# Editing a nanobody against an HTH_XRE antitoxin

The target is an antitoxin transcriptional regulator of the HTH_XRE superfamily.

Target sequence: MGKSINAKELIAKRYGKEGSKEREEFRENAFSYYFGEIIKNRRKELHMSQENLAQKVGKKRPYISRIENGEDIRLSNFSLLANALGLSIQLTAE

Starting nanobody: EVQLVESGGGLVQPGRSLTLSCAASGFTVKDYGVGWYRQAPGKQRELVAAIGRKIIISADSVKGRFTISRDNAKNSIYLQMNSLRPEDTALYYCAKGSTPSFTPLDASSVKYWGQGTQVTVSS

This is the structural model for those sequences.
């Protein structure tokens, strides 16, 4: 069983099912899941394949796939991917 | 009923500044992702900047020139636009996402739009 499948099951047990208020708060606090969705949607808007994005940032396609599915991401890779997709991201103090 | 009312657009010379405002009603701006989109003639609506609980996202084309903010007491969202260029000419829309979670990151996920405010940058 893959790690991403296990993470989804653990998230449901700990933070509630998809659609609940607890799950929405978890999703916002779990930056990597949020970031993965940002990357996927932006890539599709630019009509880029996962392979195209991977090549642009010097990674392999499976890495892009894992990030888009919510695997943890380092801040440096976050900036790299965002910039490759024409986005700038800043942390807010709220 | 959710309403978004944009204001502050106008005709300005290149290099000048404008502040756009979006007055929101029917929801609390601090609880949702909110943002600004723009649409130039003949082009698709594109994200300019969005603000959520923990992050701000902006298009690279406006980095360092445009700043999104919100005033929770006035239930309003702002876009400070500095160093305006002719390519910034567009109809600017305020947008709200469909859930209490983070920002409306692409136009297809936006549930509520304002009517737009025109910004025209020309000499």
């Amino acid at each position: 069983m893959g790690k991403s499948i296990n993470a989804k099951e653990l998230i449901a047990k700990r933070y509630g099912k998809e659609g609940s208020k607890e799950r929405e708060e978890f999703r916002e606090n779990a930056f990597s899941y949020y970031f993965g969705e940002i990357i996927k949607n932006r890539r599709k808007e630019l009509h880029m394949s996962q392979e195209n994005l991977a090549q642009k940032v010097g990674k392999k396609r499976p890495y892009i796939s894992r990030i888009e599915n919510g695997e943890d991401i380092r801040l440096s890779n976050f900036s790299l991917l965002a910039n490759a997709l024409g986005l700038s991201i800043q942390l807010t103090a709220e | 009923e959710v309403q978004l009312v944009e204001s502050g657009g106008g005709l300005v010379q290149p290099g000048r500044s404008l502040t756009l405002s979006c007055a929101a009603s029917g929801f609390t701006v601090k609880d949702y992702g909110v943002g600004w989109y723009r649409q130039a003639p003949g082009k698709q609506r594109e994200l300019v900047a969005a603000i959520g609980r923990k992050i701000i996202i902006s298009a690279d084309s406006v980095k360092g020139r445009f700043t999104i903010s919100r005033d929770n007491a006035k239930n309003s969202i702002y876009l400070q636009m500095n160093s305006l260029r002719p390519e910034d000419t567009a109809l600017y829309y305020c947008a709200k996402g469909s859930t209490p979670s983070f920002t409306p990151l692409d136009a297809s996920s936006v549930k509520y739009w304002g009517q737009g405010t025109q910004v025209t940058v020309s000499s």

The target site has a helical side, including Y34, E37, I38, N41 and E45, and a strand from L87 to L91, flanked by loop residues G86, T92 and E94. Numbering runs sequentially along each chain rather than following an antibody scheme.

All structures and binding effects here are computed, not measured. Each variant is built on the best design so far, called the baseline, and compared with it.

## I56L+S58G+P100M+A107V

These edits yield a binder predicted to grip the target less firmly than the baseline. They alter both CDR2 and CDR3, but neither design can be placed reliably on the target, so contacts cannot explain the loss. The starting design stays.

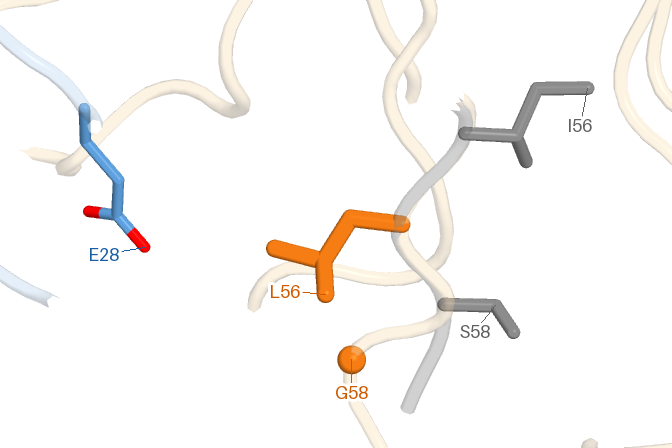
I56L and S58G with target E28, the old binder overlaid on the new pose; old side chains are gray, new ones orange and target residues blue. The close-ups each come from a single predicted structure, whose polar contacts are dashed; the description keeps to bonds found in a majority of the models.

## I56T+I57V

The modelled interaction loses strength against the baseline, and the edits are dropped. Both reduce hydrophobic bulk in CDR2, but without a dependable pose the cause remains open.

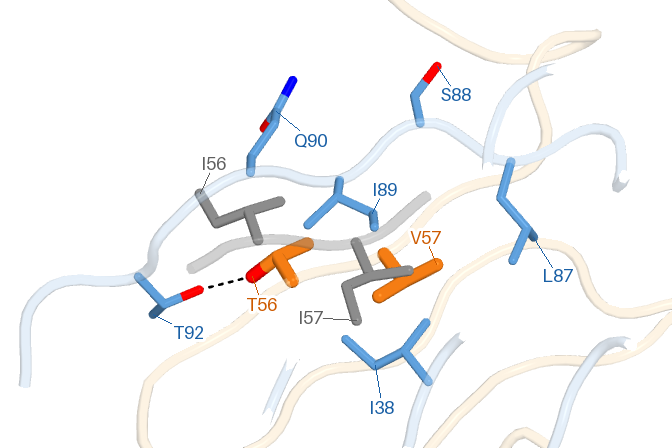
I56T and I57V with target I38, L87 to Q90, and T92.

## K54G+I57V

Once these edits are introduced, predicted binding is neither tighter nor weaker. A credible pose does emerge: binder G54 forms a backbone hydrogen bond with target T92, and V57 rests against target L87 and I89. The baseline is unchanged.

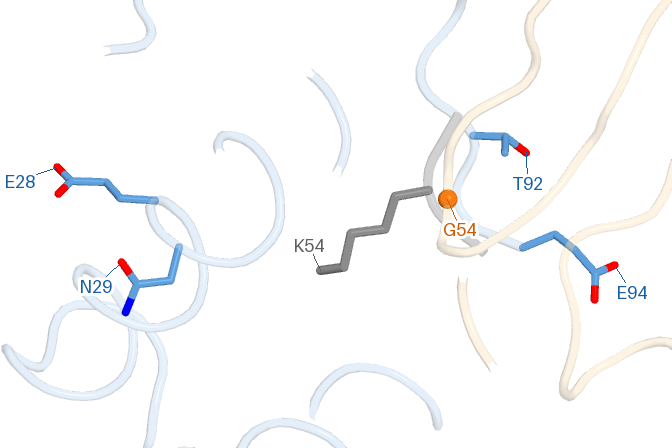
K54G with target E28, N29, T92 and E94.

## D106N+A107S

Judged against the baseline, this variant's predicted hold is firmer. Where the starting design has no trustworthy pose, S107 in CDR3 now hydrogen-bonds to target E45 through both backbone and side chain, while N106 grazes target N41 and E45.

Adding a hydroxyl and removing a negative charge beside a glutamate could both help, though their effects are not separated. Both edits carry forward.

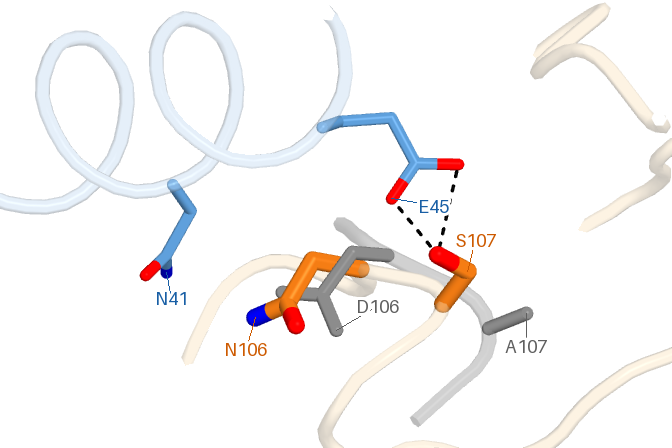
D106N and A107S with target N41 and E45.

## K54S+S58Y

This variant brings no predicted gain or loss and is set aside. The pose shifts, with binder Y58 leaning on target Q90 and binder I55 reaching target F78. Positions 54 and 58 retain their backbone bonds to target T92 and S88, which may matter more than the added packing.

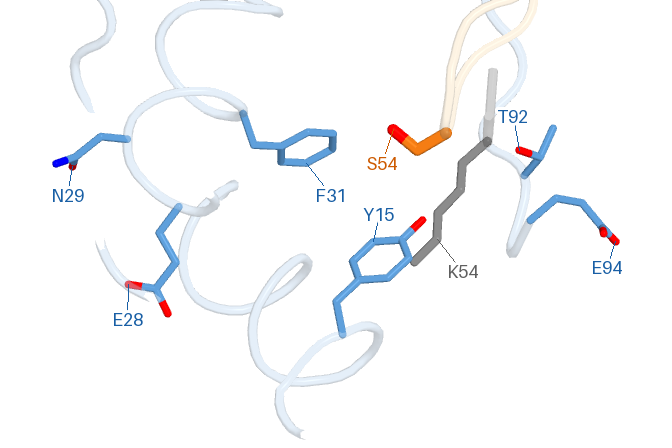
K54S with target residues including F31, T92 and E94.

## S58R

Computed binding for S58R is essentially unaltered. Arginine keeps the backbone bond to target S88 and adds a hydrogen bond to target Q90. Such a bond may do little more than replace one with water. Serine stays.

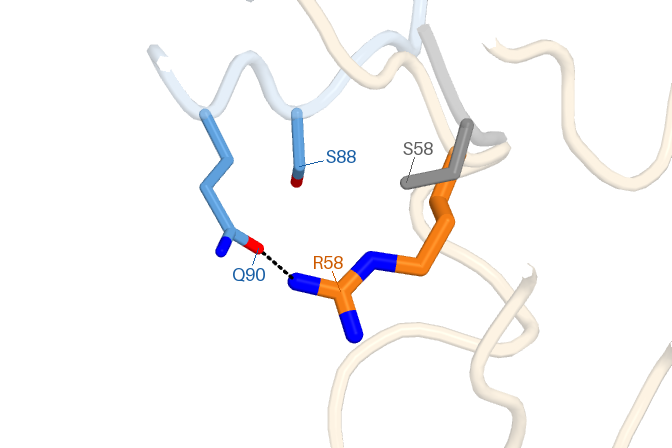
S58R with target S88 and Q90.

## I55V+A59L

This pair yields a binder expected to grip about as firmly as the baseline. Position 55 trades target I89 for F31 and F35, and binder T103 gains contact with target Y34. The larger L59 only brushes target R42, G86 and L87, much as alanine brushes G86. Neither edit is retained.

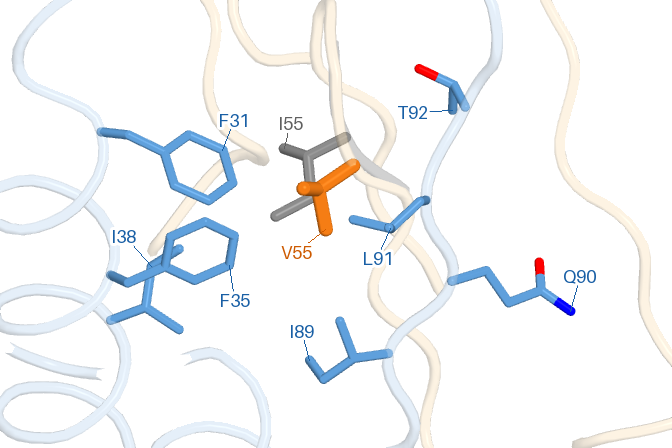
I55V with target residues including F31, F35 and I89.

## R53S

The modelled interaction keeps the strength of the baseline. Serine gives up arginine's packing against target E94 but preserves the backbone hydrogen bond to target T92, suggesting that the long side chain adds little in this pose. R53 remains.

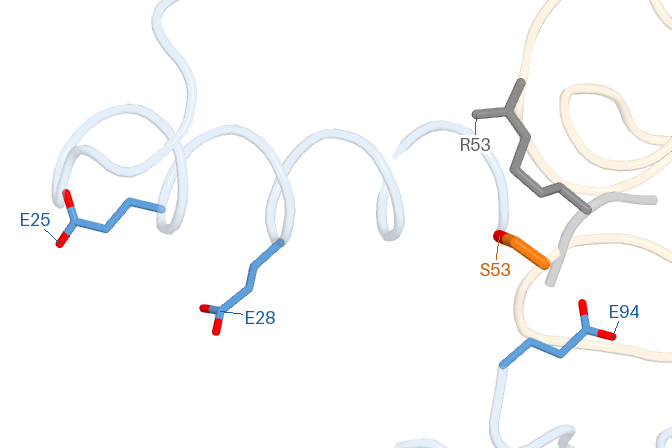
R53S with target E25, E28 and E94.

## T99R+P100Y

With these edits, the nanobody becomes a tighter binder in the prediction. Neither original CDR3 residue touches the target consistently. Now Y100 lies against target E24, and R99 just reaches it.

A broader packing surface, a positive charge near an acid, or relief from proline's backbone constraint could each contribute. Both edits join the baseline.

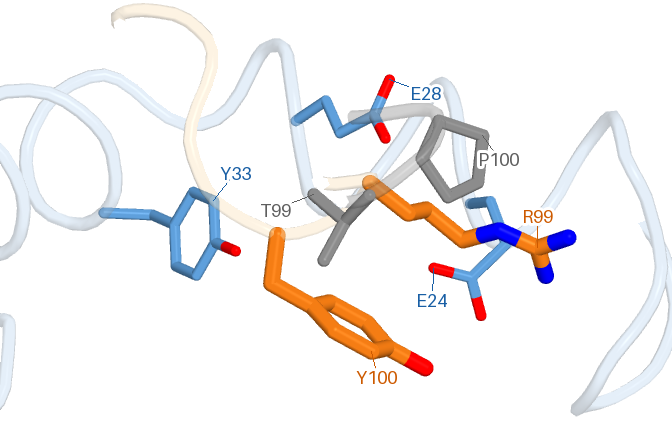
T99R and P100Y with target E24, E28 and Y33, the old binder overlaid on the new pose.

## R53K+K54G+I57V+T103S

Against the baseline, this variant's computed hold is firmer. Position 53 exchanges a salt bridge with target E28 for packing against target Y34, and G54 keeps the backbone bond to target T92. V57 covers target I89, whereas isoleucine also reaches I38 and L87, and binder I55 loses target L91.

In CDR3, S103 makes a faint new contact with target N41, and the backbone of binder F102 gains hydrogen bonds to target E37 and N41. Better seating on the helix may outweigh the lost contacts, but no single edit can take the credit. All four carry forward.

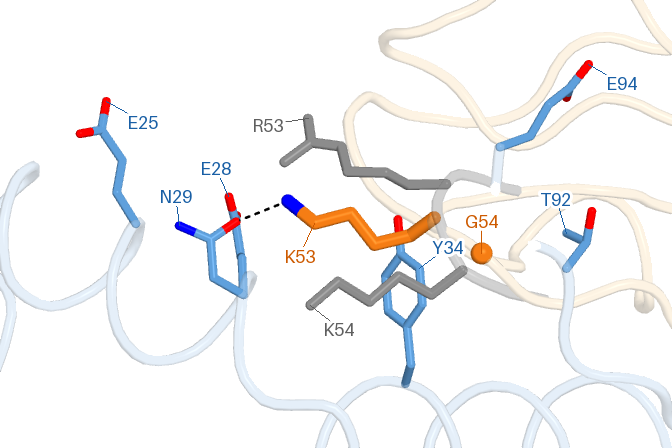
R53K and K54G with target residues including E28, Y34 and T92.

## I56F

I56F offers neither gain nor loss in predicted binding. Side-chain packing moves from target T92 to Q90, while the backbone bond with Q90 persists. Strand pairing seems to accept either hydrophobic residue, and isoleucine stays.

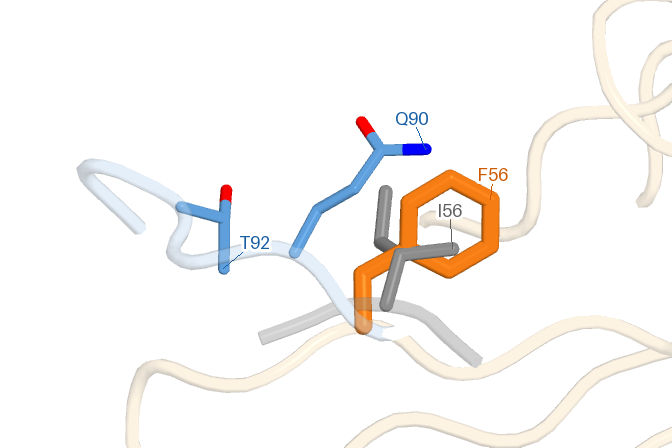
I56F with target Q90 and T92.

## I51D+G52A+Y100W+S103R

Computed binding is far weaker, and the variant is discarded. In the baseline, Y100 bonds through its backbone to target Y34, I51 and S103 skim the target, and G52 makes no lasting contact. The variant has no reliable pose to compare. Position 51 usually faces the nanobody core, so a charge there is one possible cause.

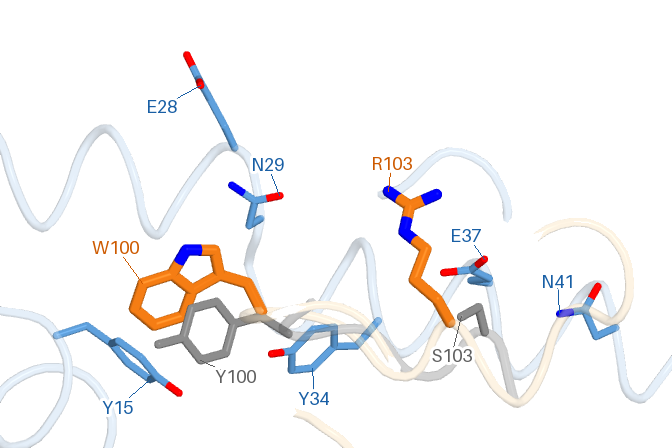
Y100W and S103R with target residues including Y34, E37 and N41.

## K53S+F102W

These edits yield a binder predicted to grip far less firmly, so both are dropped. S53 still meets target Y34. W102 packs against target Y34 and I38 but lacks the backbone bonds that F102 makes to target E37 and N41. Binder S101 also loses its bond to target E37, and S107 its backbone bond to target E45.

The larger ring may push CDR3 out of alignment, although K53S could share the blame.

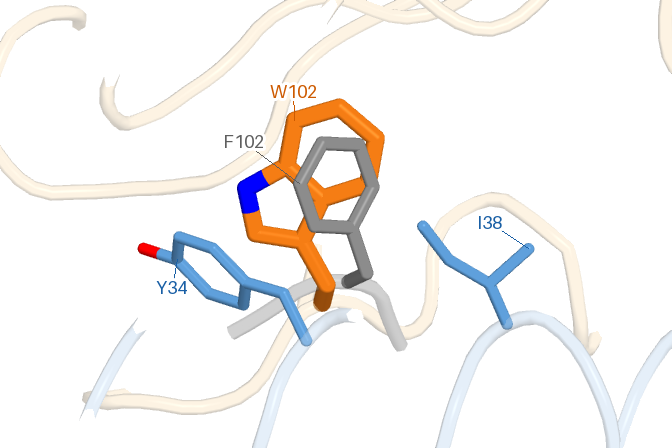
F102W with target Y34 and I38, the old binder overlaid on the new pose.

## G54H+S58P+F102M+S108R

The modelled interaction loses a great deal of strength, and no convincing pose remains. In the baseline, G54 and S58 pair with the backbone of target T92 and S88, F102 sits on target I38, and S108 lightly touches target E45.

Proline lacks an amide hydrogen and could break strand pairing that tyrosine and arginine both preserve at position 58. The other edits may also hurt, and none is kept.

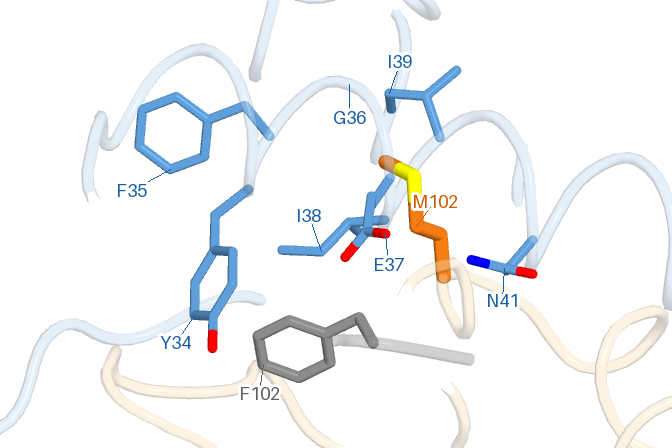
F102M with target residues including Y34, I38 and N41, the variant overlaid on the earlier pose.

## Y100W+S109G

Once this pair is introduced, the nanobody is predicted to be a much weaker binder. The pose shifts, and position 100 swaps its backbone bond to target Y34 for packing against target N29. G109 loses serine's slight contact with target N41. Binder K53, I55 and S101 lose their contacts with target Y34, I38 and E37, respectively.

Tryptophan's bulk or glycine's flexibility may unsettle the loop. The baseline stands.

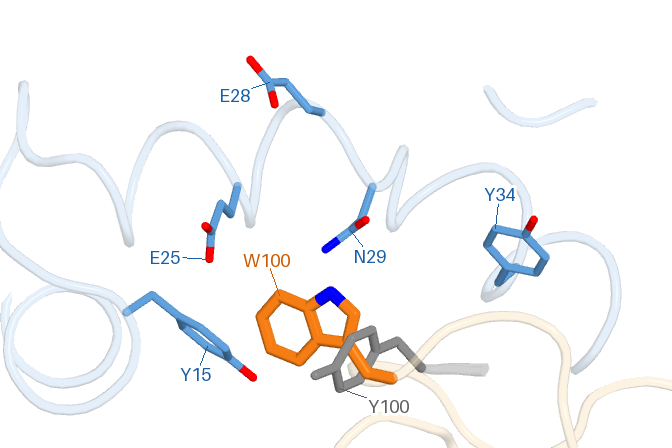
Y100W with target residues including N29 and Y34.

## G52L

G52L is a keeper, with far better predicted binding. Glycine makes no stable target contact, whereas leucine packs against target Y34. The gain comes even though binder I55 loses contact with target I38.

This edit is tested alone, so the credit is clear. Leucine probably buries part of the aromatic ring and may also make CDR2 less flexible.

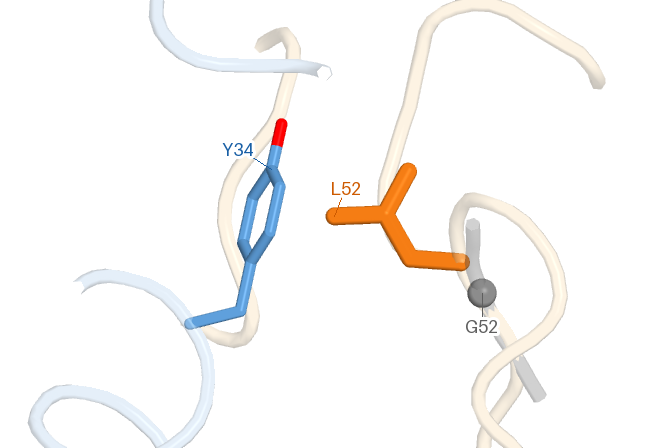
G52L with target Y34.

## S58Y+S98G+Y100G+L105I

Computed binding is weaker, and the edits are dropped. The contacts do not explain why: Y58 keeps the backbone bond to target S88, position 98 stays clear of the target, and position 100 still grazes target Y34 and E37. I105 even adds target R42 to leucine's contacts with I38 and N41. The new glycines may make CDR3 costlier to hold in place.

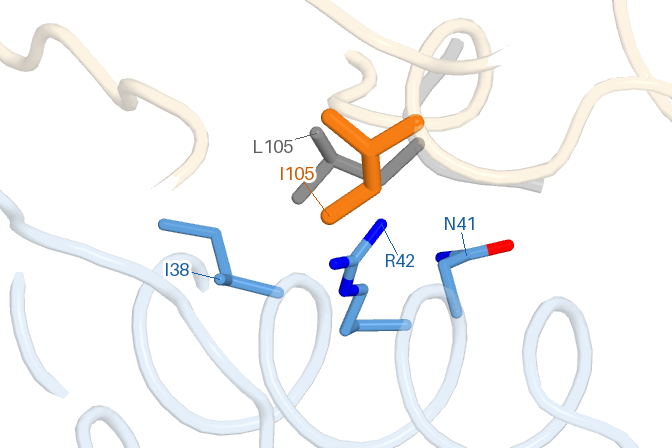
L105I with target I38, N41 and R42.

## The resulting design

The best design carries G52L+R53K+K54G+I57V+T99R+P100Y+T103S+D106N+A107S. It is predicted to bind far better than the start, with a confidently modelled interface.

Final sequence: EVQLVESGGGLVQPGRSLTLSCAASGFTVKDYGVGWYRQAPGKQRELVAAILKGIIVSADSVKGRFTISRDNAKNSIYLQMNSLRPEDTALYYCAKGSRYSFSPLNSSSVKYWGQGTQVTVSS

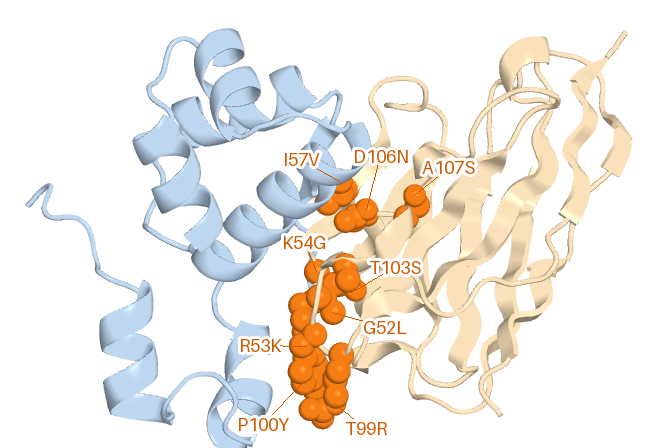
The final complex, with the target pale blue, the binder pale orange and side chains that differ from the start as orange spheres.

## What this target wants

Along the target strand, the predictions favor backbone pairing: binder G54, I56, S58 and D60 bond to target T92, Q90, S88 and G86, respectively. Positions 54, 56 and 58 tolerate different side chains when that pairing survives. Hydrophobic residues lie between them, with binder I55 on target F31, Y34 and L91, and binder V57 on target I38, L87 and I89 in the final model. Framework R70 adds a salt bridge to target E94.

On the helix, the predictions favor covering target Y34, most clearly with leucine at binder position 52, alongside K53 and F102. Binder F102 and L105 supply hydrophobic packing on target I38, while the F102 backbone bonds to target E37 and N41. Small hydroxyl side chains at binder 101 and 107 suit target E37 and E45, with neutral N106 nearby.

The predictions disfavor variants carrying tryptophan at binder 100 or 102, proline at 58, aspartate at 51, or extra glycines in CDR3. Each appears only alongside other edits, so treat these as warnings rather than isolated causes.